User: Which surface does this 65-residue minibinder cover on its target, a peroxiredoxin from Bacillaceae?

Target: MYDLQLGDQVPNFKLPTISKETYSFEEQKNNHITAWHLIVFFRGSWCPYCIKTLKDIGNHMETFRKMDIRVAAIAAENQKTLKQMAEHESLSFPVLVDEFFTVLDAFGVFTHKTGAPYEDHGAHGEPAYFLINEEGKLMYQQKQTGPFGRPSPLDLSATAQLIKKHLKNLPEE

Starting binder: MPFKDDFKAKYDENGNLTGLKLIKNGVLVSMYADDDDELEVILDDDDIIIKIKRGKKTIKIEVKR

Advisor: It covers an exposed strand edge and the loops and helix beside it. The binder's third strand pairs with the backbone of target Asn12 and Lys14. On one side lies a largely nonpolar target patch of Tyr2, Pro11, Phe13, Val103 and Ala106; on the other are target Pro16, Lys20, Glu99 and Phe100. All structures and binding effects here are computed, not measured.

User: What does V29W do to the binder?

Advisor: V29W is predicted to weaken binding, so the starting design remains the parent. Binder Val29, in the third strand, rests against target Lys14. With tryptophan there is no reliable pose, perhaps because the large ring fits poorly beside the paired strands.

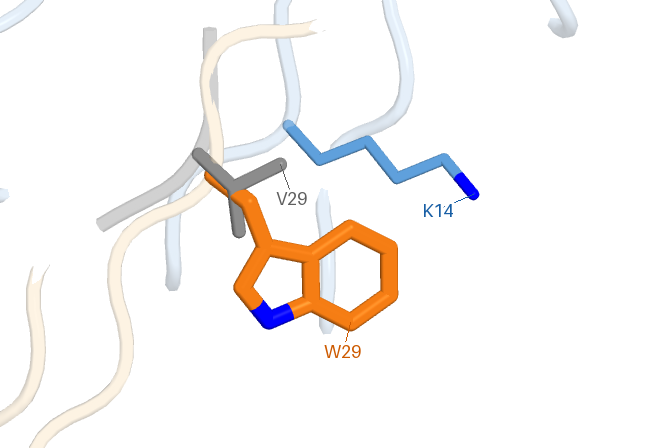
V29W near target Lys14, with the old side chain gray, the new one orange and target residues blue. Each close-up shows one of several predicted models, with close polar atoms joined by dashes; only those that persist from model to model count as bonds in the text.

User: What about E62K?

Advisor: E62K scores above the parent and is carried forward. Neither residue at this sixth-strand position makes a lasting target contact, so the contacts don't explain the gain. Reversing the charge may help through longer-range electrostatics.

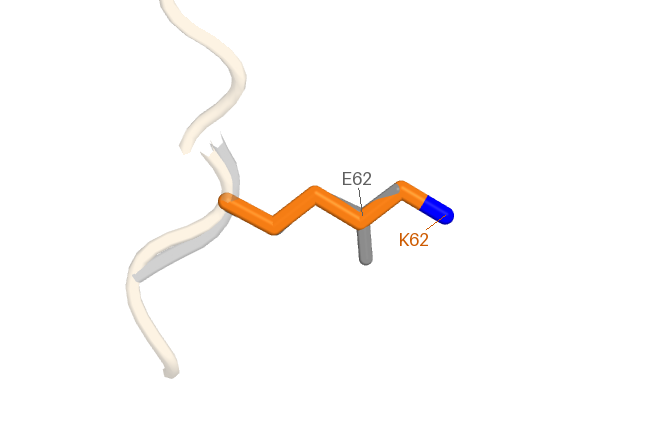
E62K, with no target residue near enough to draw.

User: How does S30E fare?

Advisor: Predicted binding is greatly reduced, and Ser30 stays. This third-strand serine pairs with the target Lys14 backbone and hydrogen-bonds to target Thr102. Glutamate keeps both interactions and adds hydrogen bonds to the target backbone, but it approaches the negative target Asp98, while binder Met31 loses its packing. Repulsion and crowding probably outweigh the new bonds.

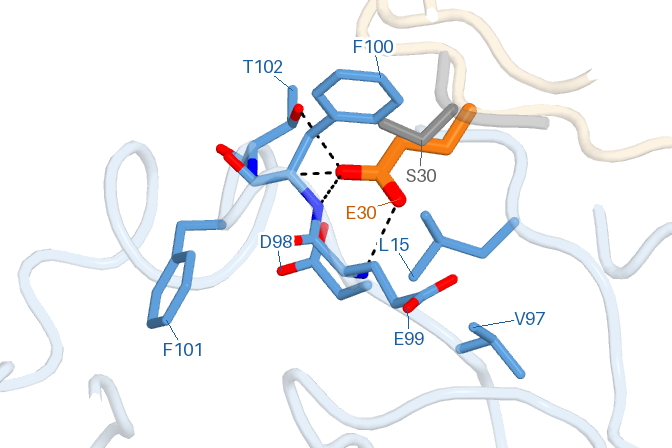
S30E among target Leu15, Asp98, Glu99, Phe100 and Thr102.

User: And K8Y?

Advisor: This mutant is expected to be a weaker binder and is dropped. Binder Lys8, in the first strand, only grazes target Phe100, whereas tyrosine packs against it. That looks favorable, so the contacts leave the loss unexplained.

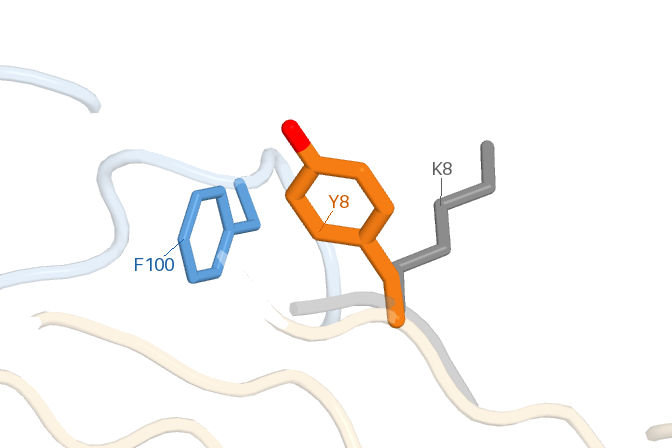
K8Y beside target Phe100.

User: What happens with F3L?

Advisor: Predicted binding is essentially unchanged, and the parent keeps Phe3. From this binder loop, leucine reaches target Tyr2, Pro11 and Ala106 just as phenylalanine does. The patch seems to accept a nonpolar side chain without needing a ring.

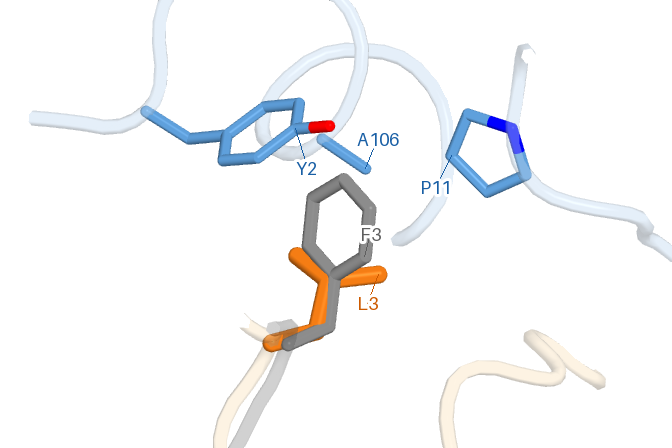
F3L with target Tyr2, Pro11 and Ala106.

User: How about R54K?

Advisor: R54K scores far below the parent and is discarded. Binder Arg54, in the fifth strand, lies against target Lys20 and hydrogen-bonds to its backbone despite their like charges. The lysine mutant cannot be placed with confidence, suggesting that arginine's reach and hydrogen-bonding group matter beyond its charge.

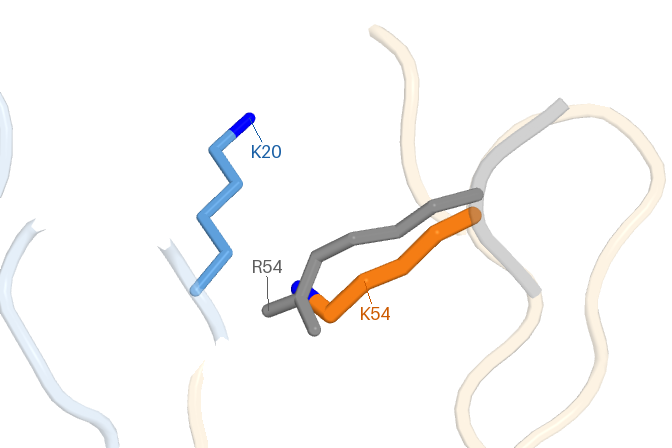
R54K beside target Lys20.

User: What does K57Y do?

Advisor: It is predicted to weaken binding sharply, so Lys57 stays. Neither side chain at this sixth-strand position touches the target consistently. Binder Asp34 loses contact with target Lys80, but that also happens with the neutral F3L, so it hardly explains the drop.

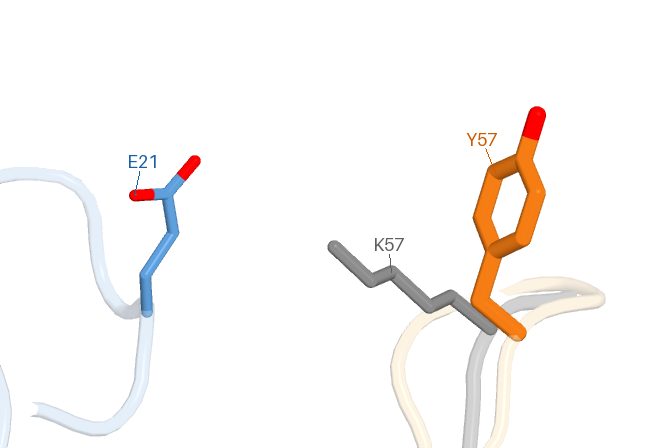
K57Y near target Glu21.

User: And M31V?

Advisor: Predicted binding is reduced, and the parent stands. Binder Met31 stretches from the third strand across target Lys14, Leu15, Pro16 and Thr22. Valine merely brushes target Pro16 and Phe100, and is probably too short to fill that space.

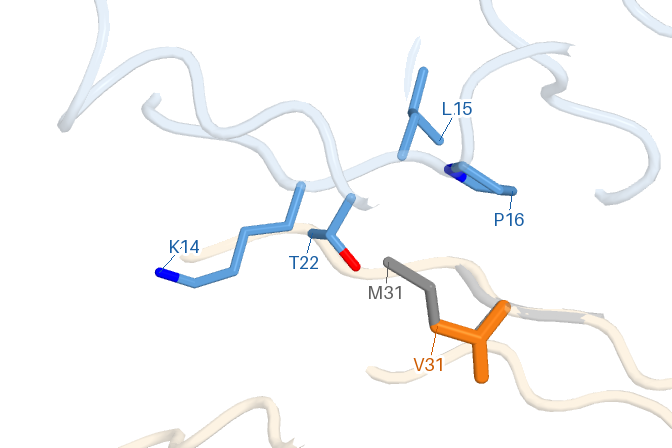
M31V with target Lys14, Leu15, Pro16 and Thr22.

User: What comes of I61L?

Advisor: I61L scores about level with the parent and is not adopted. Binder Ile61, in the sixth strand, leans on target Lys14. Leucine keeps that contact and adds target Thr22, but this rearrangement of the same nonpolar bulk appears to matter little.

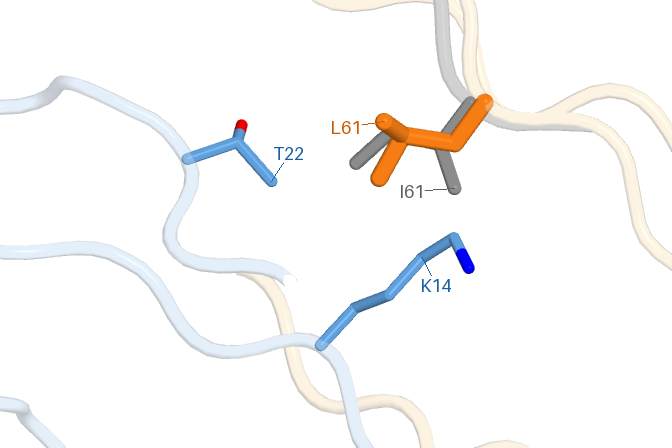
I61L beside target Lys14 and Thr22.

User: How does M31Y fare?

Advisor: This mutant is expected to be a much weaker binder, so Met31 stays. Of methionine's target partners, tyrosine retains only Pro16. The binder's Lys62 backbone gains a hydrogen bond to target Lys14, but binder Ser30 loses its bond to target Thr102, and binder Tyr32 leaves target Pro16 and Val97. The rigid ring seems to unsettle its neighbors where flexible methionine fits.

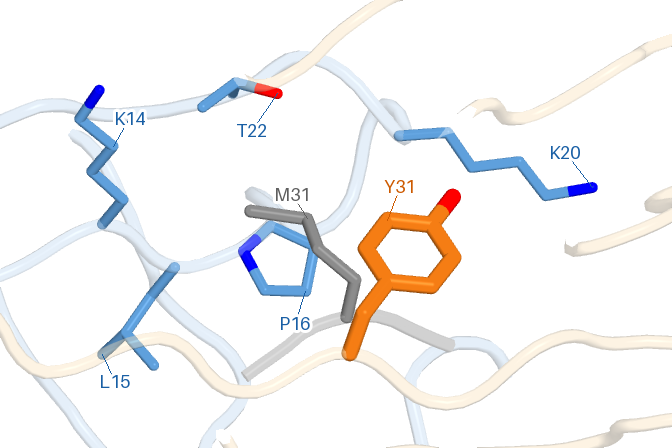
M31Y among target Lys14, Leu15, Pro16, Lys20 and Thr22.

User: What about K57M?

Advisor: K57M scores far below the parent and is set aside. Binder Lys57 has no persistent target contact, yet methionine there leaves no dependable pose. Both uncharged replacements fare badly, so the positive charge may matter, though no direct contact shows why.

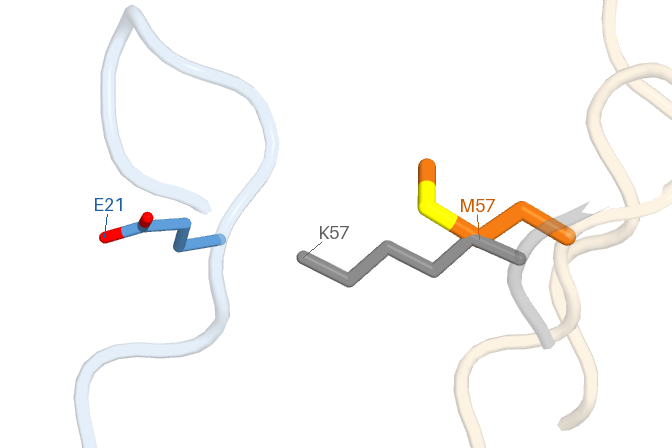
K57M near target Glu21.

User: And G19R?

Advisor: Predicted binding is strongly reduced, and Gly19 stays. This second-strand glycine scarcely meets target Phe100, while arginine packs there and forms a salt bridge with target Glu99. However, binder Ser30 and Tyr32 lose hydrogen bonds to target Thr102 and Glu99 respectively, and binder Met31 loses target Thr22. The added bulk probably displaces the third strand.

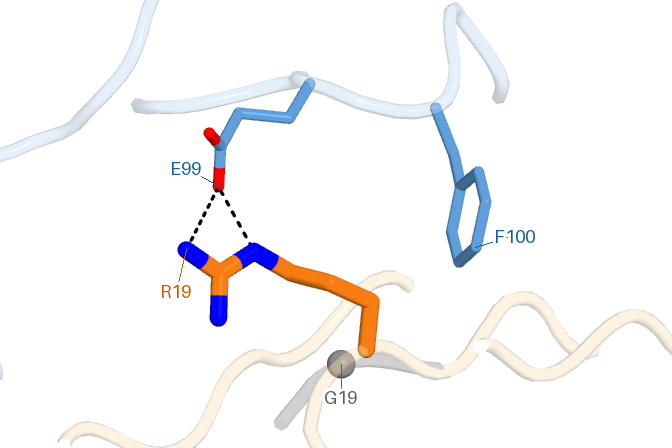
G19R beside target Glu99 and Phe100.

User: What does F3K do?

Advisor: F3K is predicted to weaken binding and is not kept. Binder Phe3 covers target Tyr2, Pro11 and Ala106, whereas lysine only skims Tyr2. Since leucine is tolerated, the likely cause is lost hydrophobic packing.

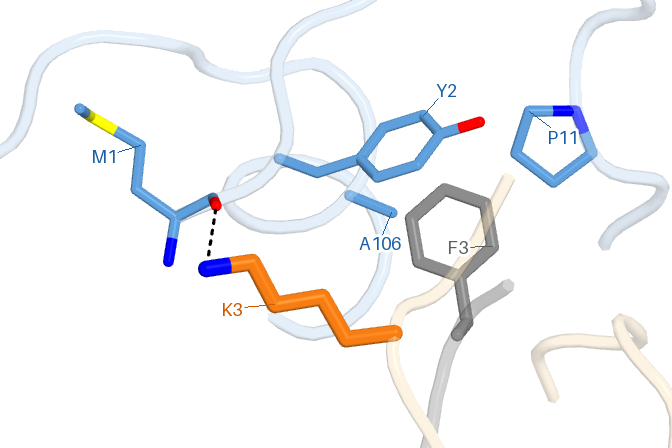
F3K with target Met1, Tyr2, Pro11 and Ala106.

User: How about G26M?

Advisor: This mutant scores far below the parent and is dropped. Binder Gly26 sits in the loop before the third strand, lightly touching target Pro11 and Asn12. Methionine yields no trustworthy pose. The turn may need glycine's backbone freedom, or may lack room for a side chain.

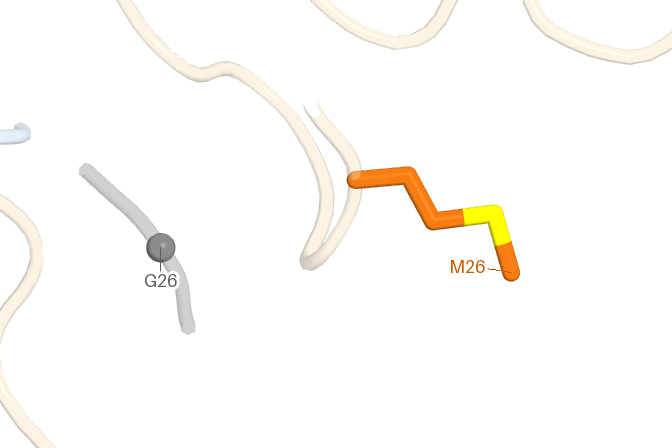
G26M laid onto the parent's pose, with no target residue near enough to draw.

User: What happens with I61V?

Advisor: I61V is predicted to strengthen binding and joins E62K in the parent. Valine rests on target Thr22 in place of Lys14, and the binder's Lys62 backbone gains a hydrogen bond to target Lys14, although binder Lys10 loosens from target Phe100. Leucine also reaches target Thr22 without benefit, so valine's smaller size may be what helps, letting the sixth strand settle closer.

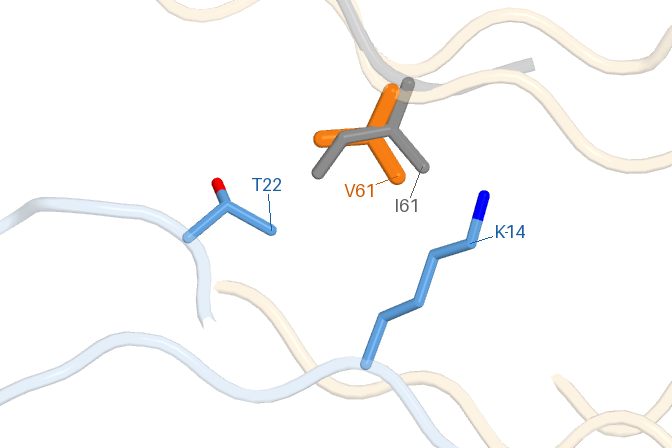
I61V beside target Lys14 and Thr22.

User: And K10R?

Advisor: Predicted binding is improved, and this mutant becomes the parent. Binder Lys10, in the first strand, has only a glancing contact with target Phe100. Arginine lies against that ring and forms a salt bridge with target Glu99. Elsewhere, binder Tyr32 gains target Asp98 and binder Ile23 loses target Thr102. Arginine's long reach and flat, charged tip plausibly suit an acid next to an aromatic ring, and unlike G19R, this mutation preserves the third strand's hydrogen bonds.

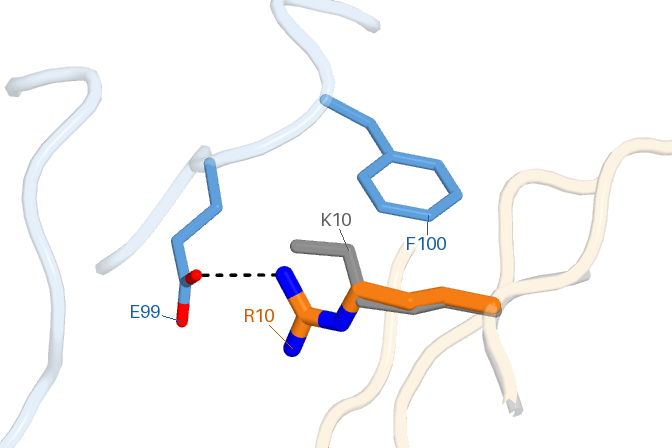
K10R beside target Glu99 and Phe100.

User: Which design is best overall?

Advisor: The one carrying K10R/I61V/E62K, which is expected to be a much stronger binder than the starting design.

Its sequence is: MPFKDDFKARYDENGNLTGLKLIKNGVLVSMYADDDDELEVILDDDDIIIKIKRGKKTIKVKVKR

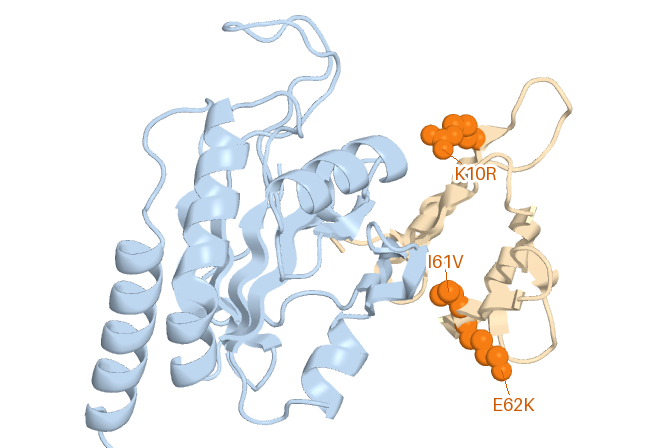
The final complex, with the target pale blue, the binder pale orange and the K10R/I61V/E62K side chains as orange spheres.

User: What does this target want from a binder?

Advisor: The predictions favor a strand paired with target Asn12 and Lys14, bearing closely fitted side chains. On the binder, that means small, polar Ser30 at target Thr102 and flexible, nonpolar Met31 across target Lys14 to Pro16. Binder Leu28 packs into the nonpolar patch and Tyr32 engages the target's Val97 to Phe100 stretch, though no mutant tests either.

Around that strand, they favor phenylalanine or leucine at binder position 3, arginine at 10 for target Glu99 and Phe100, and arginine at 54 for the backbone of target Lys20, whose charge is met by binder Asp34 and Asp37. They also favor compact valine at 61, lysines at 57 and 62, and glycines at 19 and 26.

They disfavor an acid near target Asp98, lysine on the nonpolar patch, a short side chain at binder position 31, and added bulk in or beside the paired strand. New contacts seem not to pay when they cost that strand its existing ones.